Scientist: The target is a methyltransferase domain protein, with this sequence: MIKSDADILDVCCGGRMFWFADRDDTVYMDVRDEDILLCDGRTYSVRPDIVADFREIPFPDSSFSMVVFDPPHLTRGAGWQVAKYGRLGKNWREDLRRGFGECMRVLRDGGFLVFKWSECQVPLKRISPLFPCEPMFGQRHGCKGSVWMVFRKEVADEPDS

The starting design is a 90-residue minibinder: SDEDEEDVANIDEQLRDLARDPSSRDIRQAAIDILVALARLLRRADARGRDSPEGRRRLRAAIDVQERRLDALIQRAAADDNDPFWARYR

Colleague: Every verdict on binding comes from a predicted interface, so structures and outcomes alike are computed, not measured.

Scientist: What does Leu35Val, in the binder's second helix, do?

Colleague: Computed binding goes down. Leucine lies against the target's Met66, Phe112 and Val150, a hydrophobic patch on its strands. Valine is also hydrophobic but is a carbon shorter, and it no longer reaches Val150, which probably accounts for the loss. The starting design remains the parent, meaning the best design so far, from which each candidate is made.

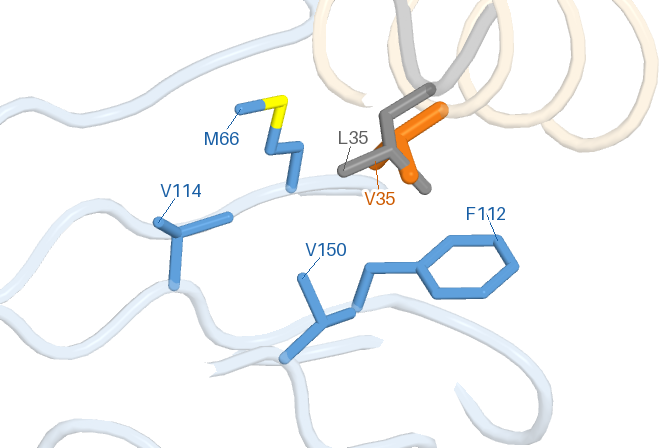
Leu35Val beside target Met66, Phe112, Val114 and Val150, with the old side chain gray, the new one orange and target residues blue. These views use one predicted model apiece and draw its polar contacts as dashes; only those that persist from model to model count as bonds in the text.

Scientist: And Asp7Leu, in the first helix?

Colleague: The modelled interaction is about as strong as before. The binder's aspartate touches target Trp80 and makes a hydrogen bond to its backbone, while leucine finds no lasting partner. Those contacts therefore seem to contribute little, and the substitution is not kept.

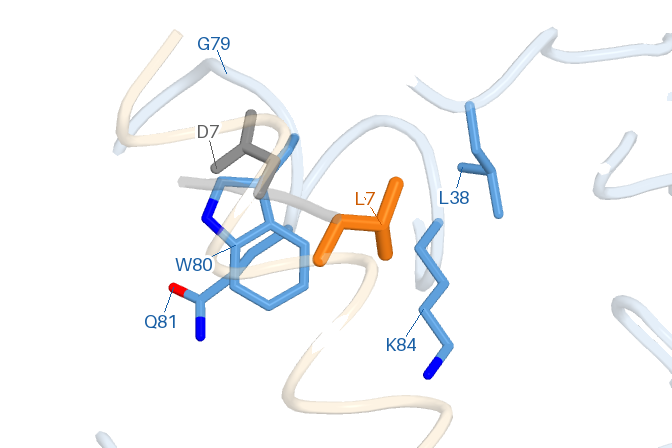
Asp7Leu with target Gly79, Trp80, Gln81 and Lys84.

Scientist: How does Leu38Phe, in the second helix, fare?

Colleague: It is expected to hurt, so the parent stays. Both side chains meet target Phe112, but with the larger ring the binder shifts. Its Leu35 loses target Met66, and its Arg28 and Arg60 come near the like charges of target Lys116 and Arg152. The extra bulk may push the helix out of its better fit.

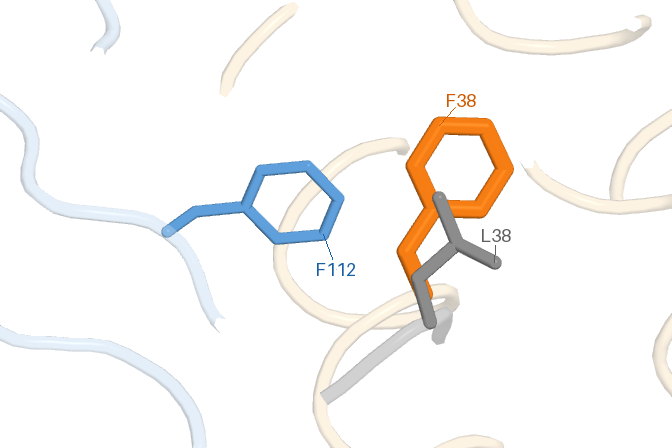
Leu38Phe next to target Phe112.

Scientist: What happens with Glu67Gly, in the third helix?

Colleague: Computed binding goes up, and this candidate becomes the parent. Glutamate forms a salt bridge with target Arg152, whereas glycine only grazes target Met136. Losing a salt bridge does not explain a gain, and glycine usually destabilizes helices. However, the binder settles differently: its Ile32 exchanges target Trp19 for Val114 and Trp148, and its Val36 picks up Trp19. Removing the long side chain may let the hydrophobic face seat better.

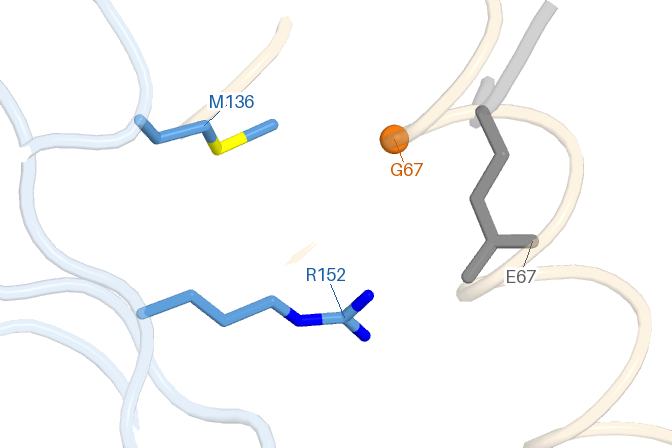
Glu67Gly with target Met136 and Arg152.

Scientist: With Gly67 in place, what does Leu38Phe do?

Colleague: The modelled interaction gets much weaker. Phenylalanine again touches target Phe112, as leucine does, but binder Ile32 loses target Trp148 and binder Val36 loses target Trp19. The ring seems to disturb the packing along the helix in either parent, so leucine is retained.

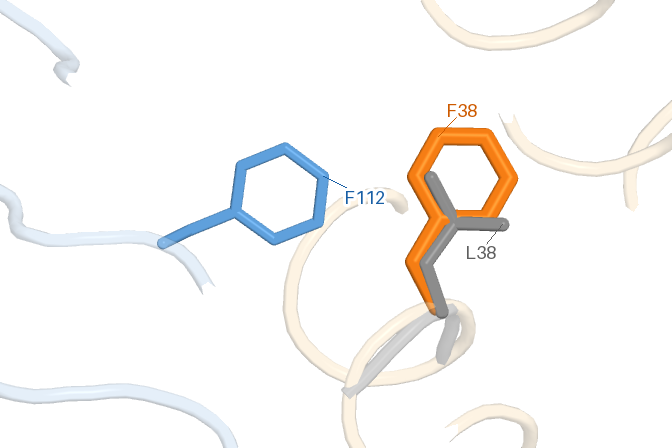
Leu38Phe in the Gly67 parent, with target Phe112.

Scientist: What about Arg43Lys, further along the second helix?

Colleague: Computed binding holds roughly level. Arginine lies along the target's Asp5, Ala6 and Asp7, with a hydrogen bond to the Asp5 backbone and a salt bridge to Asp7. Lysine keeps that hydrogen bond and still touches Asp7, though without the salt bridge. Either long, positive side chain appears to suit this acidic loop. The parent keeps arginine.

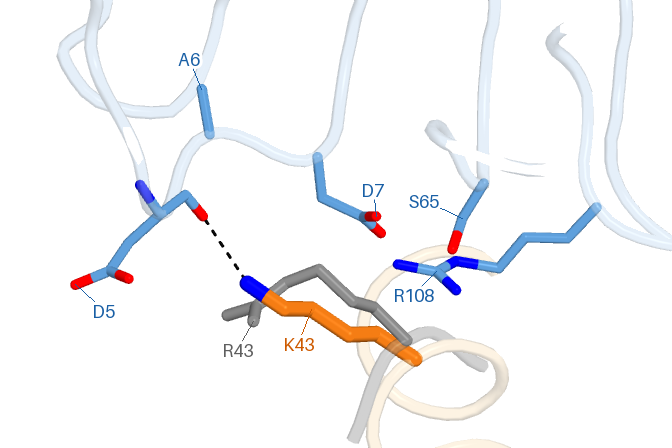
Arg43Lys with target Asp5, Ala6, Asp7, Ser65 and Arg108.

Scientist: And Tyr89Asp, in the fourth helix?

Colleague: It is expected to make little difference, and it is not carried forward. Tyrosine rests against target Leu124, Ser128 and Phe131. Aspartate instead touches target Lys125 and hydrogen-bonds to its backbone. Either the new bond makes up for the ring, or this position matters little.

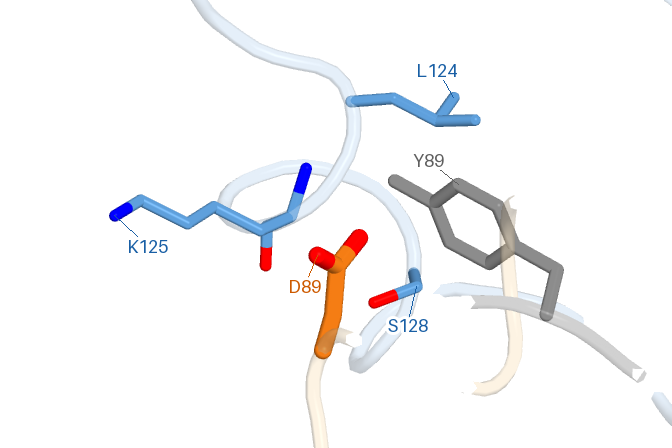
Tyr89Asp with target Leu124, Lys125 and Ser128, the old binder overlaid on the new pose.

Scientist: Back in the second helix, what comes of Leu35Gly?

Colleague: Computed binding drops sharply. In this parent, leucine contacts target Phe112, Phe137 and Val150. With glycine, the binder cannot be placed reliably, so there are no new contacts to interpret. Removing the side chain probably leaves the hydrophobic patch uncovered and may loosen the helix too. Leucine stays.

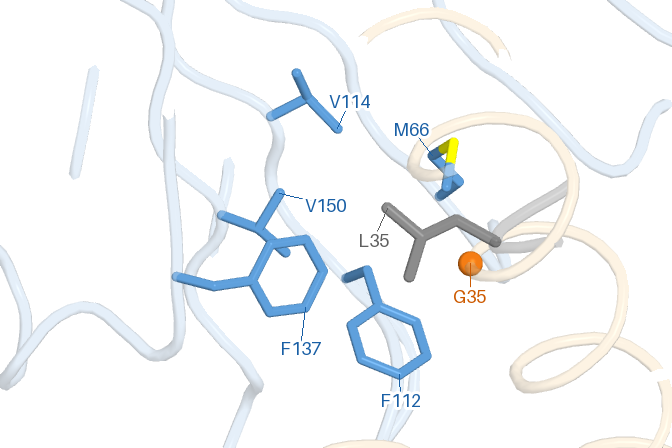
Leu35Gly with target Met66, Phe112, Val114, Phe137 and Val150.

Scientist: How about Ala31Leu, a helical turn earlier?

Colleague: That is expected to hurt a great deal, so the parent is unchanged. Alanine sits against target Trp148, and leucine reaches target Phe137 as well. Further along, though, binder Val36 loses target Met66, and binder Arg43 loses a backbone hydrogen bond to target Ser65. Accommodating leucine may cost the rest of the helix more than the added contact is worth.

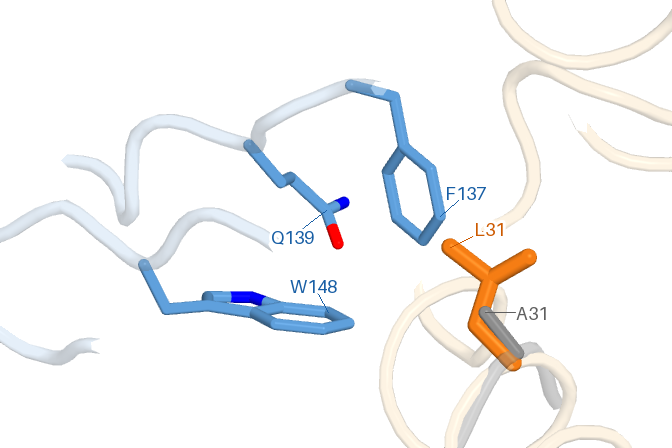
Ala31Leu with target Phe137, Gln139 and Trp148.

Scientist: What does Ala39Tyr do, on the same helix?

Colleague: The modelled interaction becomes far weaker. Alanine lies close against target Ser65, with a backbone hydrogen bond to it. The tyrosine candidate has no trustworthy bound arrangement. A reasonable inference is that such a close approach leaves room for a methyl group but not for this large ring. Alanine is retained.

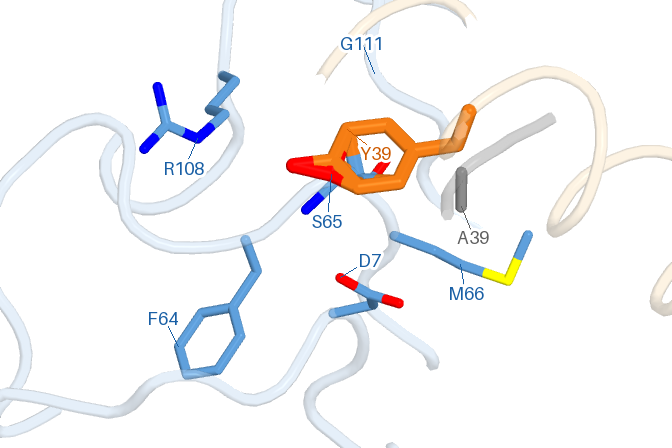
Ala39Tyr with target Asp7, Phe64, Ser65, Met66, Arg108 and Gly111.

Scientist: And Tyr89Phe, in the fourth helix?

Colleague: Computed binding hardly moves, and tyrosine stays. Without its hydroxyl, the ring leaves target Leu124, Ser128 and Phe131 for Pro135. Tyrosine, aspartate and phenylalanine find different partners yet fare alike, which suggests a tolerant position.

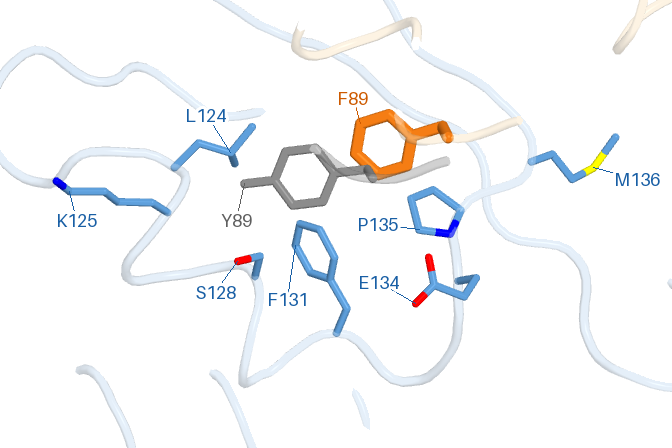
Tyr89Phe with target residues including Leu124, Ser128, Phe131 and Pro135.

Scientist: What is the effect of Asp71Ala, in the third helix?

Colleague: The modelled interaction gets stronger. Aspartate lies against target Met136 and Phe137, nonpolar side chains that offer its charge no partner. Alanine keeps the Phe137 contact, probably without the cost of stripping water from a carboxylate, and it favors a helix. Among other rearrangements, binder Ile74 gains target Trp148, while binder Ile32 exchanges Trp148 for target Met66. This candidate, carrying Glu67Gly+Asp71Ala, becomes the parent.

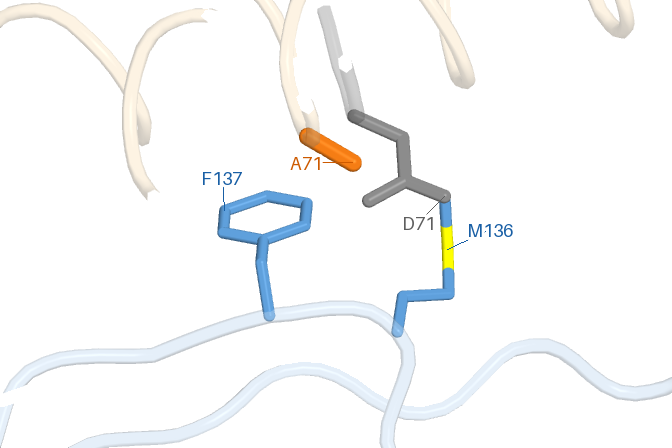
Asp71Ala beside target Met136 and Phe137.

Scientist: How does Val36Leu, in the second helix, compare with that parent?

Colleague: Computed binding falls. Valine fits against target Ile8, Arg23 and Met66, and leucine keeps only Ile8 and Met66. The binder's Ala31, Ile32 and Leu38 also lose target Trp148, Val114 and Phe112, respectively. Despite some new contacts elsewhere, the longer side chain seems to unsettle its neighbors, so valine stays.

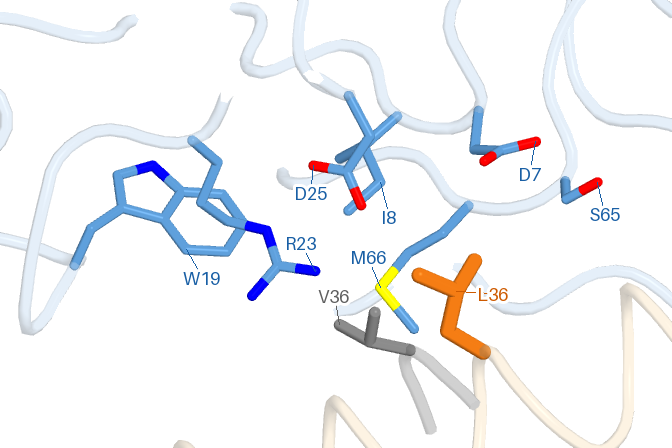
Val36Leu with target residues including Ile8, Trp19, Arg23 and Met66.

Scientist: What about Leu35Gln, next door?

Colleague: It is expected to hurt badly and is not kept. Leucine now touches target Met66, Phe112, Phe137 and Val150, while the prediction for glutamine leaves the binder's placement uncertain. Glutamine is roughly as large as leucine, so polarity is the likely problem: its amide needs hydrogen bonds that this patch is poorly equipped to supply.

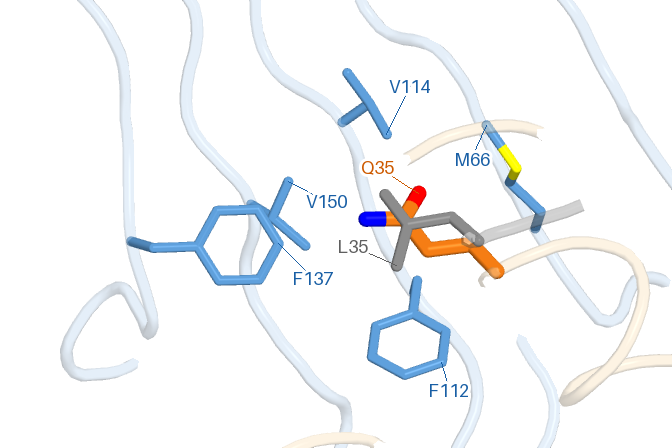
Leu35Gln with target Met66, Phe112, Val114, Phe137 and Val150.

Scientist: And Leu35Gly in this parent?

Colleague: Computed binding again goes down steeply. Glycine has no side chain to offer the patch that leucine covers, and no dependable complex emerges. Ala71 evidently does not compensate. Taken together, valine, glutamine and glycine suggest that position 35 needs both reach and hydrophobicity, and the parent keeps its leucine.

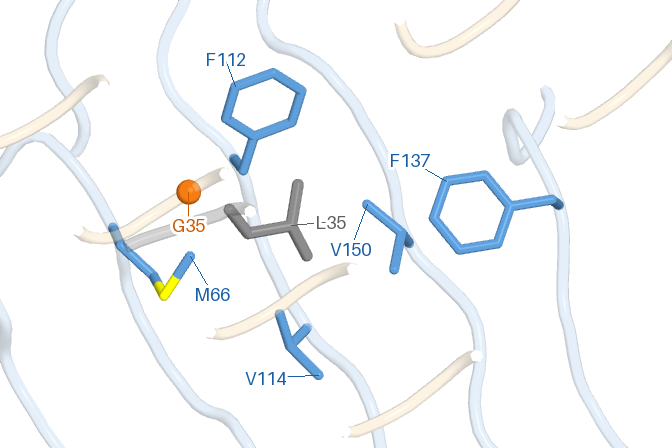
Leu35Gly in the Gly67 and Ala71 parent, with target Met66, Phe112, Phe137 and Val150.

Scientist: What happens with Asp64Glu, in the third helix?

Colleague: The modelled interaction is essentially unchanged. Aspartate forms a salt bridge with target Arg152, and glutamate preserves it while also resting its longer chain against the arginine. The pairing appears to accept either length, and the parent stays as it is.

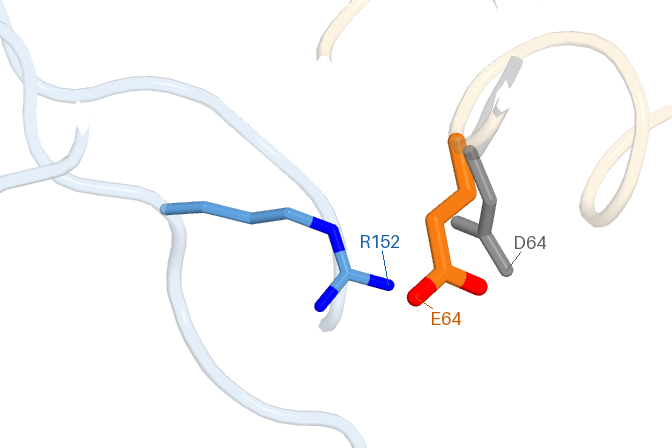
Asp64Glu next to target Arg152.

Scientist: How does Ala31Tyr, in the second helix, turn out?

Colleague: It is expected neither to help nor to hurt appreciably, so alanine stays. Where alanine touches target Trp148, tyrosine lies against target Phe137 and Gln139 and hydrogen-bonds to the latter. Meanwhile binder Ile32 loses target Met66, and binder Leu35 loses Phe137, so gains and losses may cancel. Since tyrosine is tolerated, size alone cannot explain the result with leucine here. Shape and the hydrogen bond may make the difference.

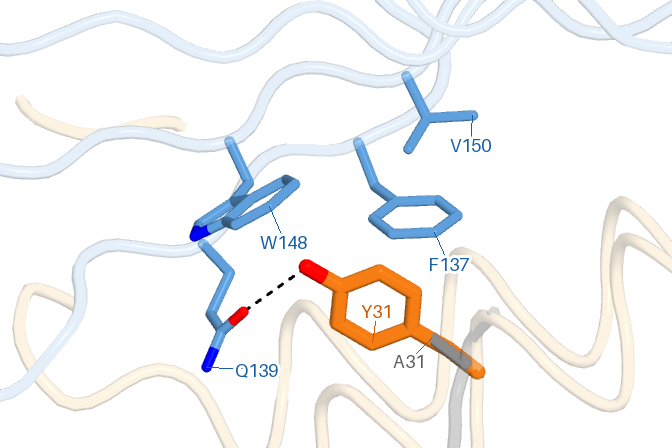
Ala31Tyr with target Phe137, Gln139, Trp148 and Val150.

Scientist: Which design is best overall?

Colleague: The one carrying Glu67Gly+Asp71Ala, whose predicted binding is far stronger than the starting design's and whose interface is modelled with confidence. Its sequence is: SDEDEEDVANIDEQLRDLARDPSSRDIRQAAIDILVALARLLRRADARGRDSPEGRRRLRAAIDVQGRRLAALIQRAAADDNDPFWARYR

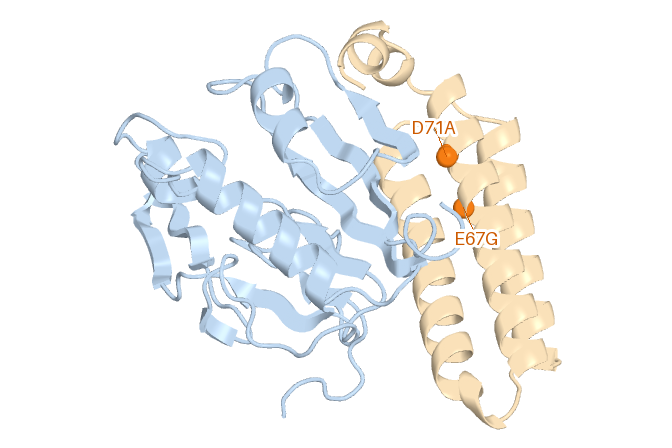
The whole final complex, with the target pale blue, the binder pale orange and Glu67Gly+Asp71Ala as orange spheres.

Scientist: So what does this target want from a binder?

Colleague: The predictions favor a closely fitted hydrophobic helix face across the target's strands, around Met66, Phe112, Phe137, Trp148 and Val150. The binder's second helix supplies most of it, with leucine at 35 and 38, valine at 36 and alanine at 39. Its Ile32 joins in, as do Leu70 and Ile74 from the third helix, though no substitution tests these. On that third helix, small uncharged residues are favored over the acids at 67 and 71, with the reason less clear at 67.

Around this core, the modelled interface accepts arginine or lysine at binder position 43, facing the target's acidic loop, and aspartate or glutamate at 64, facing target Arg152. Binder positions 7 and 89 tolerate the substitutions tried, and 31 takes alanine or tyrosine. The predictions argue against a shorter or polar residue at 35, leucine at 31 or 36, phenylalanine at 38 and tyrosine at 39. On this closely fitted face, they favor matching the target's shape over adding hydrophobic bulk.